Biochemist: The target is a TPM domain-containing protein, with this sequence: MKRLLCALLFLLWATLAQAAQPRFDEVVFFQSEQAMLQKEVKFDEVARFSRKLQSNIWNALKKAKLPVGNGYVVIAVRADGQVGAWLDMEPALHEYYENEVLQAAMKTPPFFVAEGSVVLGLKMAIDTPKHTSKAKPDPKEWQAARRKLGNTADIETVVQAAWPE

The starting design is a 67-residue minibinder: SNYISPYPERDGDTITFYVESNIPGLTVTITELEDPDGPTFLVKVVDEDGNEHLVILFADDENTYAQ

A model of the two together, with the target as the first chain:
């Protein structure tokens, strides 16, 4: 009797005390539809990629205790099949979880890109219904790259210069 | 004239609207994407100046928990 009641109370407590629950919203693109079609991008494939990306990030964060926040997971997919990732979260994630998210994102199987790269941002919110009002992400690494390249460098050049190691 | 063409143009999975809101007018194109995990749309918004905003929306409840 006591063990069953304790088990039921623990299960109720566990469901109420869930770790961070990241939520995802829209994917925003940095390039026009036409530019991406010239790269032979198929948007059905981008949607499936985004679903896998969301799942990978969710799994990386499901046991984390994180502050309430929102922002972007930023992705570039190169024609050679590499996936680059950056974060633009407010507040910034703790370094450990930032690295976990970036690794989960970068191992997501890419979609096909015929040339250059495709750059996109996935809105993510942690424990809040309010997603970022920022129209486009701007990770710190991109800001640093533009200081070296000039503020008029195109997005593919910025992303290549800021490519994670 | 009170005549407005209320009907969106449809071409396969793509629906195009012409929206007059607050000037300038917007052209909105919505394409349903093939996604077994839920309703998913490519949305393109173009203003009269030709500025484009392109997004993928995931319209299922699991990805939009607690609105």
């Amino acid at each position: 009797m006591k063990r069953l009641l304790c088990a039921l109370l623990f299960l109720l407590w566990a469901t109420l005390a869930q770790a961070a629950q990241p939520r995802f919203d829209e994917v925003v693109f940095f390039q026009s539809e036409q530019a991406m079609l010239q790269k032979e991008v198929k948007f059905d494939e981008v949607a499936r990629f985004s679903r896998k990306l969301q799942s990978n990030i969710w799994n990386a964060l499901k046991k984390a205790k994180l502050p309430v926040g929102n922002g972007y997971v930023v992705i570039a997919v190169r024609a050679d099949g590499q996936v680059g990732a950056w974060l633009d979260m407010e507040p910034a994630l703790h370094e450990y979880y930032e690295n976990e998210v970036l690794q989960a994102a970068m191992k997501t199987p890419p979609f096909f890109v015929a040339e250059g790269s495709v750059v996109l941002g996935l809105k993510m919110a942690i424990d809040t219904p309010k997603h970022t009002s920022k129209a486009k992400p701007d990770p710190k690494e991109w800001q640093a790259a533009r200081r070296k390249l000039g503020n008029t460098a195109d997005i593919e050049t910025v992303v290549q210069a800021a490519w994670p190691e | 004239s009170n005549y407005i063409s209320p009907y969106p143009e449809r071409d396969g999975d793509t629906i195009t609207f012409y929206v007059e809101s607050n000037i300038p007018g917007l052209t909105v194109t919505i394409t349903e994407l093939e996604d077994p995990d839920g309703p998913t749309f490519l949305v393109k918004v173009v203003d009269e100046d030709g500025n484009e905003h392109l997004v993928i929306l995931f319209a299922d409840d699991e990805n939009t928990y607690a609105q």

How does it sit?

Structural biologist: Every structure and outcome here is computed, not measured. The binder's fifth strand pairs with a target strand, with backbone hydrogen bonds from binder Leu54 to target Phe29 and from binder Ile56 to target Val27. Binder Leu33, Leu42, Leu54, Ile56 and Phe58 cover a hydrophobic patch that includes target Val27, Phe29, Phe43 and Val46. On one flank, binder Asp35, Asp37, Thr40 and Asp60 surround target Arg51. On the other, binder Lys44 and Glu52 meet target Glu33.

Biochemist: Does mutating binder histidine 53 to tyrosine hurt binding?

Structural biologist: No, predicted binding is essentially unchanged. The position is on the pairing strand, but neither ring makes a lasting contact with the target here. The starting design remains the running best.

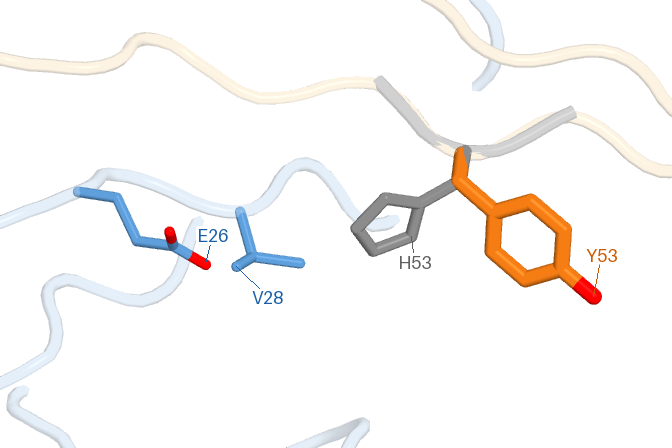
Histidine 53 to tyrosine near target Glu26 and Val28, with the old side chain gray, the new one orange and target residues blue. The close-ups each come from a single predicted structure, whose polar contacts are dashed; some don't hold up in repeat predictions, and the text doesn't count them.

Biochemist: Suppose someone swapped in aspartate 35 to glutamate and threonine 40 to tyrosine. Would that be an upgrade?

Structural biologist: No, a predicted downgrade. In the binder's loop, Asp35 forms a salt bridge with target Arg51, whereas the longer glutamate only grazes it. On the fourth strand, Tyr40 rests against target Ala47 but gives up threonine's hydrogen bond to Arg51. Binder Phe58 also loses target Val27, although the binder's tail reaches target Phe24 and Trp58. Weaker pairing with the arginine is a plausible cause, but either mutation could be responsible.

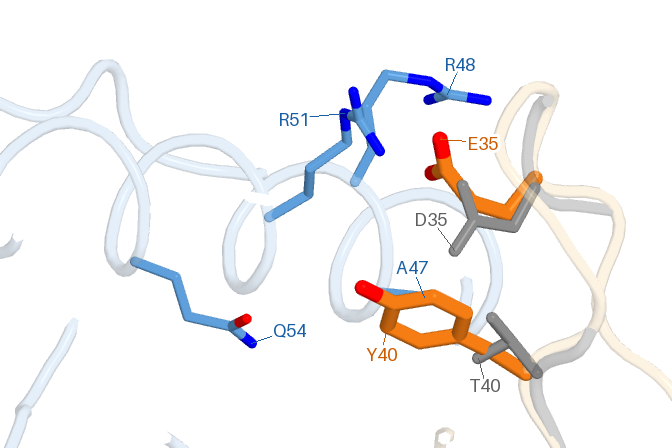
Threonine 40 to tyrosine and aspartate 35 to glutamate, with target Ala47, Arg48 and Arg51.

Biochemist: Would swapping the running best for a variant with proline 39 to alanine and glutamate 52 to aspartate improve our hit?

Structural biologist: No, it is predicted to be a setback. Binder position 39 only brushes target Arg51 either way. Asp52 keeps glutamate's contact with target Ser32 and its hydrogen bond to the Glu33 backbone, but its charge now lies close to that of Glu33. The tail again reaches target Phe24 and Trp58. Repulsion may explain the decline, as might losing the proline's stiffening of its loop.

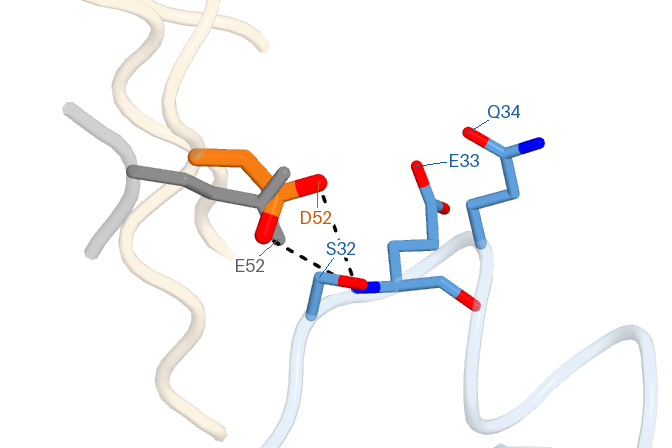
Glutamate 52 to aspartate beside target Ser32, Glu33 and Gln34.

Biochemist: Do glutamate 52 to phenylalanine and asparagine 63 to aspartate hurt binding?

Structural biologist: Yes, predicted binding suffers badly, and the binder can no longer be placed reliably. A phenylalanine side chain cannot accept a hydrogen bond from the target's Glu33 backbone, while binder Asn63 has no regular target partner to lose. That makes position 52 the likelier culprit, without isolating it.

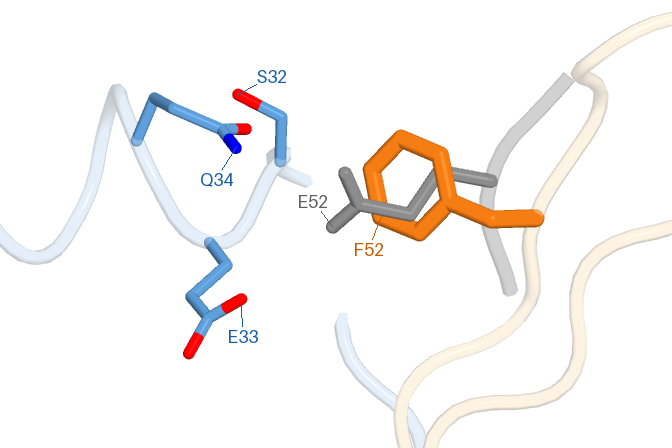
Glutamate 52 to phenylalanine near target Ser32, Glu33 and Gln34.

Biochemist: Suppose we put in isoleucine 56 to glutamate alone. Is that an upgrade?

Structural biologist: No, a steep downgrade in the prediction, with no trustworthy binding arrangement. Binder Ile56 lies mid-interface against target Phe29, Val46 and Ala47. Burying a carboxylate there would strip away its water without offering a countercharge, so I infer that this site needs a hydrophobic side chain.

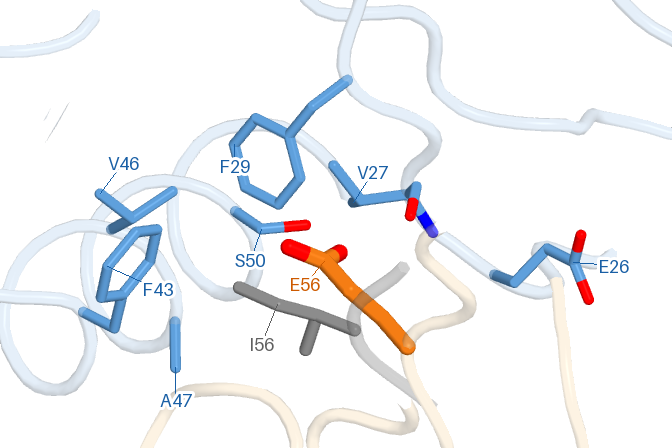
Isoleucine 56 to glutamate, laid onto the earlier design's pose, among target Val27, Phe29, Val46 and Ala47.

Biochemist: Would a variant with valine 55 to isoleucine and isoleucine 56 to serine improve on the running best?

Structural biologist: No, it is a major predicted setback, and where the binder sits becomes uncertain. Binder Val55 leans on target Val28, and isoleucine adds bulk there. Serine is uncharged, but small and polar, so it would leave the hydrophobic site at 56 underfilled. That agrees with the glutamate result, though Ile55 may contribute too.

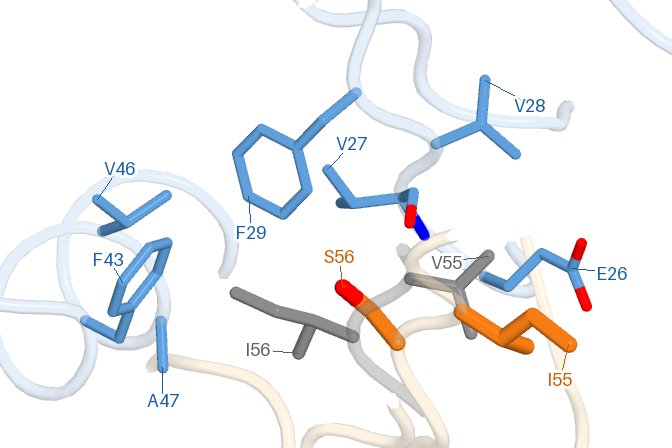
Isoleucine 56 to serine and valine 55 to isoleucine, laid onto the earlier design's pose, near target Val27, Val28, Phe29 and Val46.

Biochemist: Do leucine 54 to tryptophan and phenylalanine 58 to tyrosine hurt?

Structural biologist: Yes, modelled binding falls sharply, and no dependable complex emerges. Binder Leu54 fits among target Phe29, Glu33 and Phe43, while binder Phe58 lies against target Val27, Ser50 and Arg51. Both replacements are larger and add a polar group. Either might fit poorly enough to disturb the strand pairing.

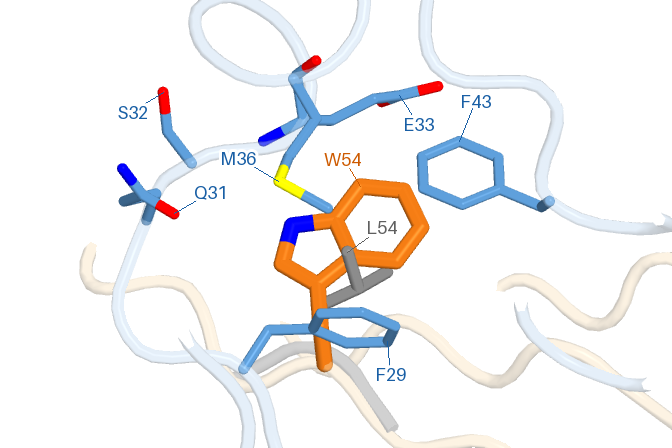
Leucine 54 to tryptophan among target Phe29, Glu33, Met36 and Phe43.

Biochemist: Say aspartate 37 goes to tryptophan. Would that be an upgrade?

Structural biologist: No, more of a wash in the prediction. Both side chains lie against target Arg51 from the binder's loop. Asp37 makes no salt bridge there, which may be why its charge is dispensable. Binder Phe58 gains target Glu26, and binder Tyr65 gains target Phe24 and Trp58, without evident benefit. The starting design stays.

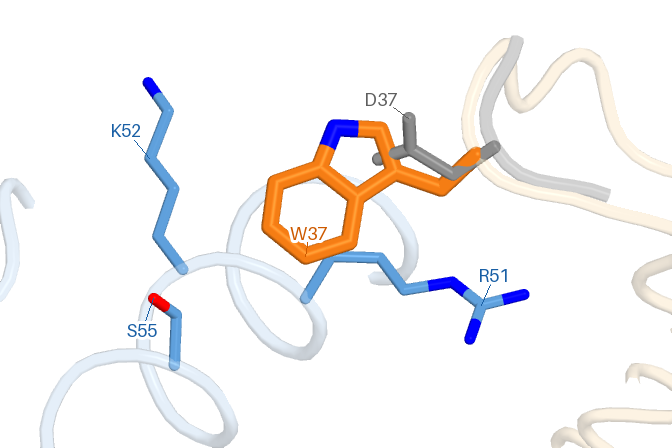
Aspartate 37 to tryptophan near target Arg51, Lys52 and Ser55.

Biochemist: Would trading the running best for glutamate 52 to lysine plus leucine 54 to isoleucine improve our hit?

Structural biologist: No, a large predicted setback, and the binder shifts on the target. Lysine might seem a good match for target Glu33, but it finds no stable partner, and glutamate's hydrogen bond to that residue's backbone disappears. Ile54 still touches target Phe29, Glu33 and Phe43 and adds Met36, yet loses the backbone hydrogen bond to Phe29. Either loss could loosen this end of the strand.

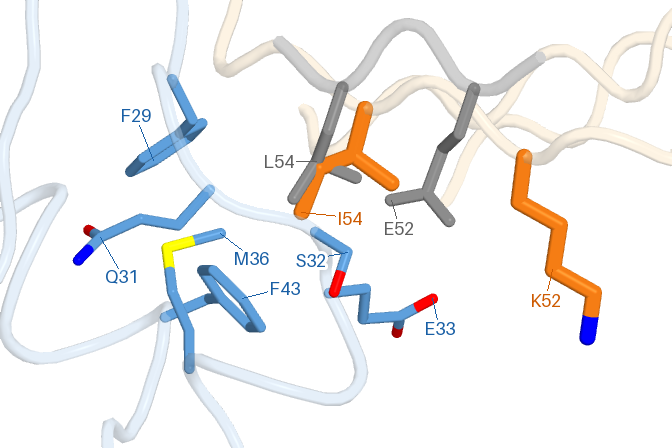
Leucine 54 to isoleucine and glutamate 52 to lysine, with target Phe29, Ser32, Glu33 and Phe43.

Biochemist: Is binding hurt by glutamate 52 to leucine together with tyrosine 65 to arginine?

Structural biologist: Yes, severely, according to the prediction, which gives no credible placement. Leucine cannot make glutamate's hydrogen bond to the target backbone. Binder Tyr65 has no persistent contact in the running best, though it reaches the target in some variants. Each replacement of Glu52 so far accompanies a decline, but always alongside another mutation.

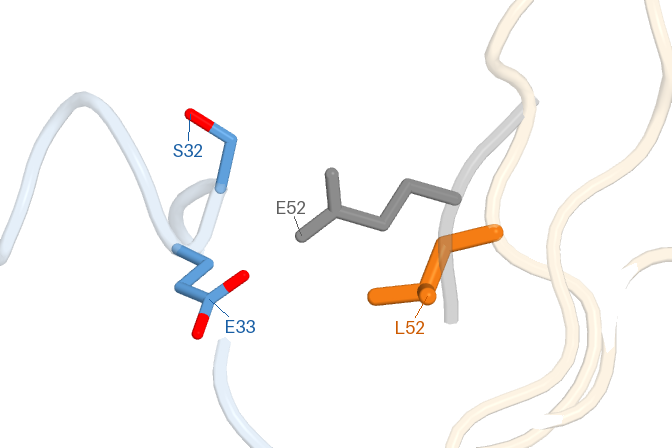
Glutamate 52 to leucine, laid onto the earlier design's pose, beside target Ser32 and Glu33.

Biochemist: Suppose asparagine 2 becomes aspartate. Is that an upgrade?

Structural biologist: No, the computed result is about even. Neither residue engages the target from this loop at the binder's N-terminus, so the added charge has no apparent partner. The running best is unchanged.

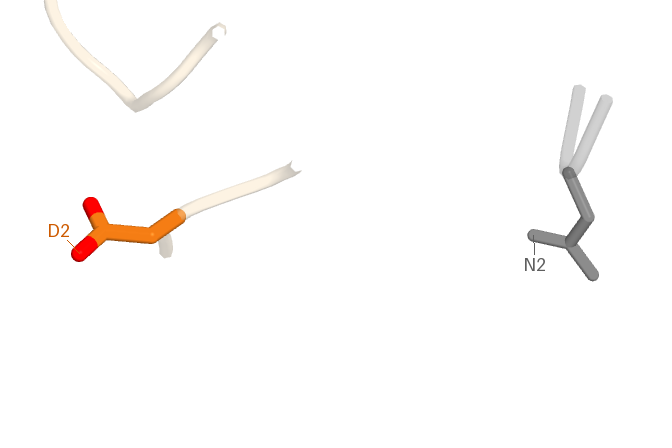
Asparagine 2 to aspartate, with the old binder laid onto the new pose and no target residue close enough to draw.

Biochemist: Would moving to aspartate 35 to glutamine with phenylalanine 58 to histidine improve our hit?

Structural biologist: No, a predicted setback. Binder Gln35 trades the salt bridge to target Arg51 for a hydrogen bond to the target's Asp44 backbone and contact with Ala47 and Arg48. Binder His58 hydrogen bonds to target Ser50 and Arg51 but leaves Val27. Binder Asp37 and Thr40 lose Arg51 as well. The new hydrogen bonds apparently do not repay the lost charge pairing and hydrophobic contact.

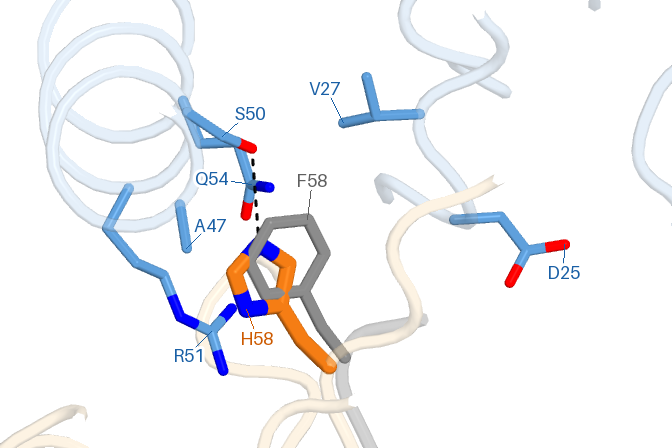
Phenylalanine 58 to histidine near target Val27, Ala47, Ser50 and Arg51.

Biochemist: Do serine 5 to arginine and valine 55 to alanine hurt binding?

Structural biologist: No, they are predicted to help, and this variant becomes the running best. Position 5, on the binder's first strand, makes no sustained target contact before or after. Ala55 keeps valine's contact with target Val28 and adds Glu26, while binder Phe58 gains target Asp25. A smaller side chain may let the strands settle together, or arginine may suit this acidic stretch from a distance. Neither mutation can take the credit alone.

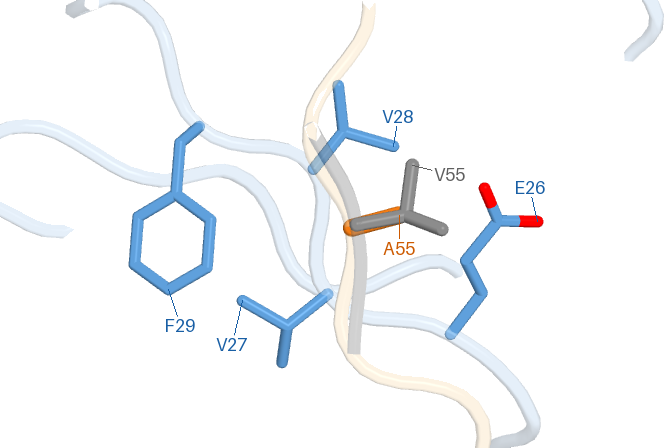
Valine 55 to alanine beside target Glu26, Val27, Val28 and Phe29.

Biochemist: With those carried forward, suppose we add glutamate 34 to aspartate. An upgrade?

Structural biologist: No, a predicted wash, so it is not kept. This binder loop residue retains its backbone hydrogen bond to target Asp44 and gains a hydrogen bond and salt bridge with target Arg48. It also remains near the like charge of Asp44. An exposed salt bridge competes with water, which may explain the lack of gain.

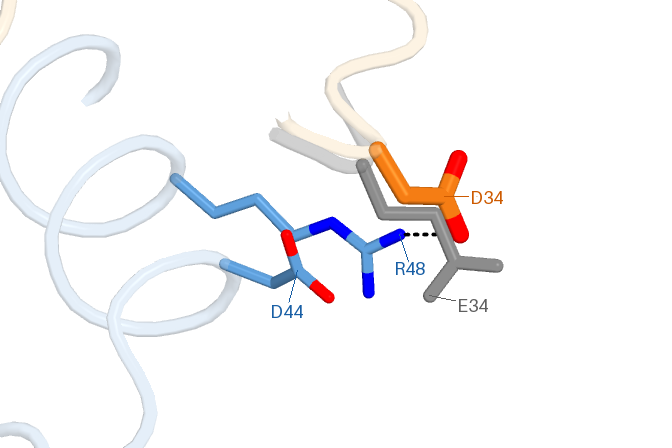
Glutamate 34 to aspartate, with the old binder laid onto the new pose, near target Asp44 and Arg48.

Biochemist: Would swapping the running best for the alanine 66 to aspartate variant improve our hit?

Structural biologist: Yes, a predicted improvement, and it becomes the running best. Ala66, in the binder's tail, has no settled contact, whereas Asp66 lies against target Trp58. Binder Tyr65 now touches target Gln54 and hydrogen bonds to Ser55 and the Phe24 backbone. Meanwhile, binder Ile56 loses target Ala47, and binder Phe58 loses its contact and backbone hydrogen bond with target Asp25. Earlier variants reach Trp58 without improving, so the benefit may come from a more firmly anchored tail.

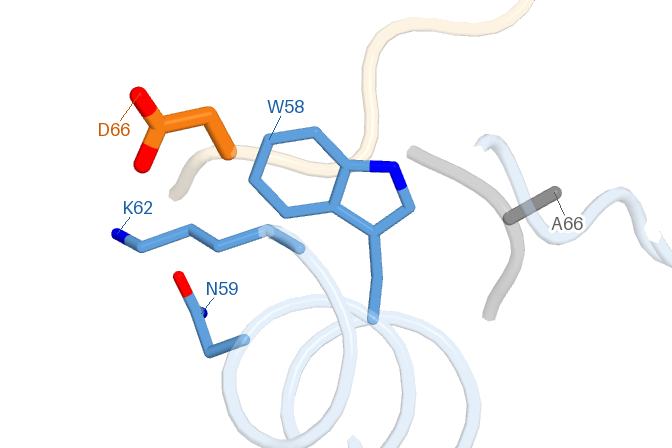
Alanine 66 to aspartate, with the old binder laid onto the new pose, near target Trp58, Asn59 and Lys62.

Biochemist: On that background, do proline 6 to leucine and alanine 55 to threonine hurt?

Structural biologist: Yes, predicted binding is far worse, and the binder slips. Binder Pro6 skims target Glu26, and leucine loses even that. Ala55 now only lightly touches the target strand, whereas Thr55 takes over Leu54's backbone hydrogen bond to target Phe29. Binder Leu54 leaves target Phe29 and Glu33, and binder Glu52 approaches Glu33's negative charge. The strands seem to change register, though either mutation could trigger that.

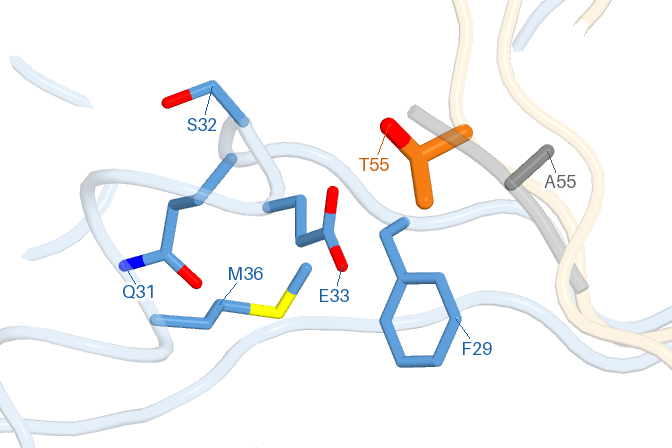
Alanine 55 to threonine, with the old binder laid onto the new pose, near target Phe29, Gln31, Ser32 and Glu33.

Biochemist: Suppose glutamate 34 to aspartate goes in now that Asp66 is present. Is it an upgrade?

Structural biologist: No, again a wash in the prediction, and it is left out. Binder Asp34 gains the same links to target Arg48 and stays close to target Asp44. Binder Ile56 recovers target Ala47, while binder Tyr65 loses its hydrogen bond to target Ser55. Either acid seems acceptable here.

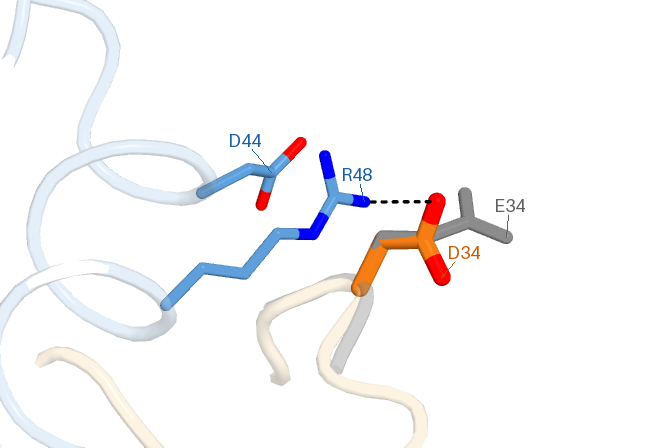
Glutamate 34 to aspartate with target Asp44 and Arg48.

Biochemist: Would a variant with isoleucine 56 to methionine and glutamine 67 to leucine improve on the running best?

Structural biologist: No, a predicted setback. Binder Met56 keeps the backbone pairing with target Val27, touches Phe29 and Val46, and adds Ala47, consistent with a hydrophobic site. But Leu67 loses glutamine's contact with target Ser55, and binder Tyr65 loses its hydrogen bonds to target Phe24 and Ser55. Binder Asp35 makes less contact with target Arg51, and binder Arg5 gains a salt bridge to target Asp25 while nearing the positive Lys123. A loosened tail or methionine's flexibility could be to blame.

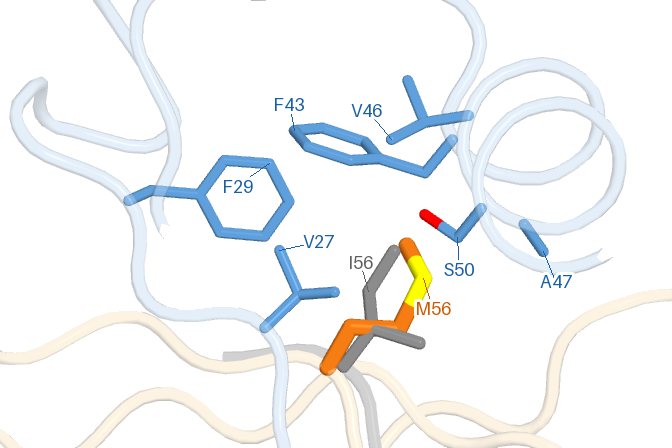
Isoleucine 56 to methionine among target Val27, Phe29, Val46 and Ala47.

Biochemist: Which design is best overall?

Structural biologist: The one carrying serine 5 to arginine, valine 55 to alanine and alanine 66 to aspartate: SNYIRPYPERDGDTITFYVESNIPGLTVTITELEDPDGPTFLVKVVDEDGNEHLAILFADDENTYDQ

Its predicted binding is far better than the starting design's, and its interface is modelled with confidence. The original strand pairing remains, binder His53 now meets target Glu26 and Val28, and the tail lies across target Arg23, Phe24, Gln54, Ser55 and Trp58.

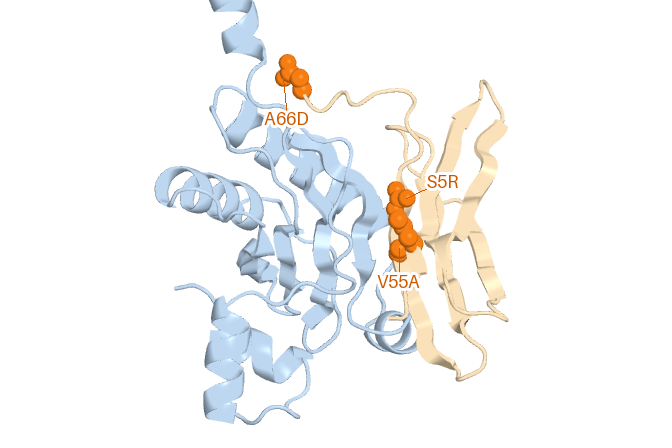
The whole final complex, with the target pale blue, the binder pale orange and side chains that differ from the start as orange spheres.

Biochemist: So what does this target want from a binder?

Structural biologist: The predictions favor a strand paired in register with target Val27 and Phe29, presenting hydrophobic Leu54, Ile56 and Phe58, with Leu33 and Leu42 covering target Phe43. They favor polar partners on the flanks: binder Asp35, Thr40 and Asp60 for target Arg51, Lys44 for the charge of target Glu33, and Glu52 for its backbone. The best design also has a small residue at 55, paired with Arg5, and a tail of Tyr65, Asp66 and Gln67 against the target's helix. Binder positions 2, 34, 37 and 53 tolerate the replacements tried.

The clearest thing to avoid is an acid at binder position 56. The predictions also disfavor variants with serine there, larger rings at 54 and 58, a branched isoleucine or threonine in place of Leu54 or Ala55 respectively, or replacements for Asp35, Glu52 or Phe58, though that evidence all comes from paired mutations.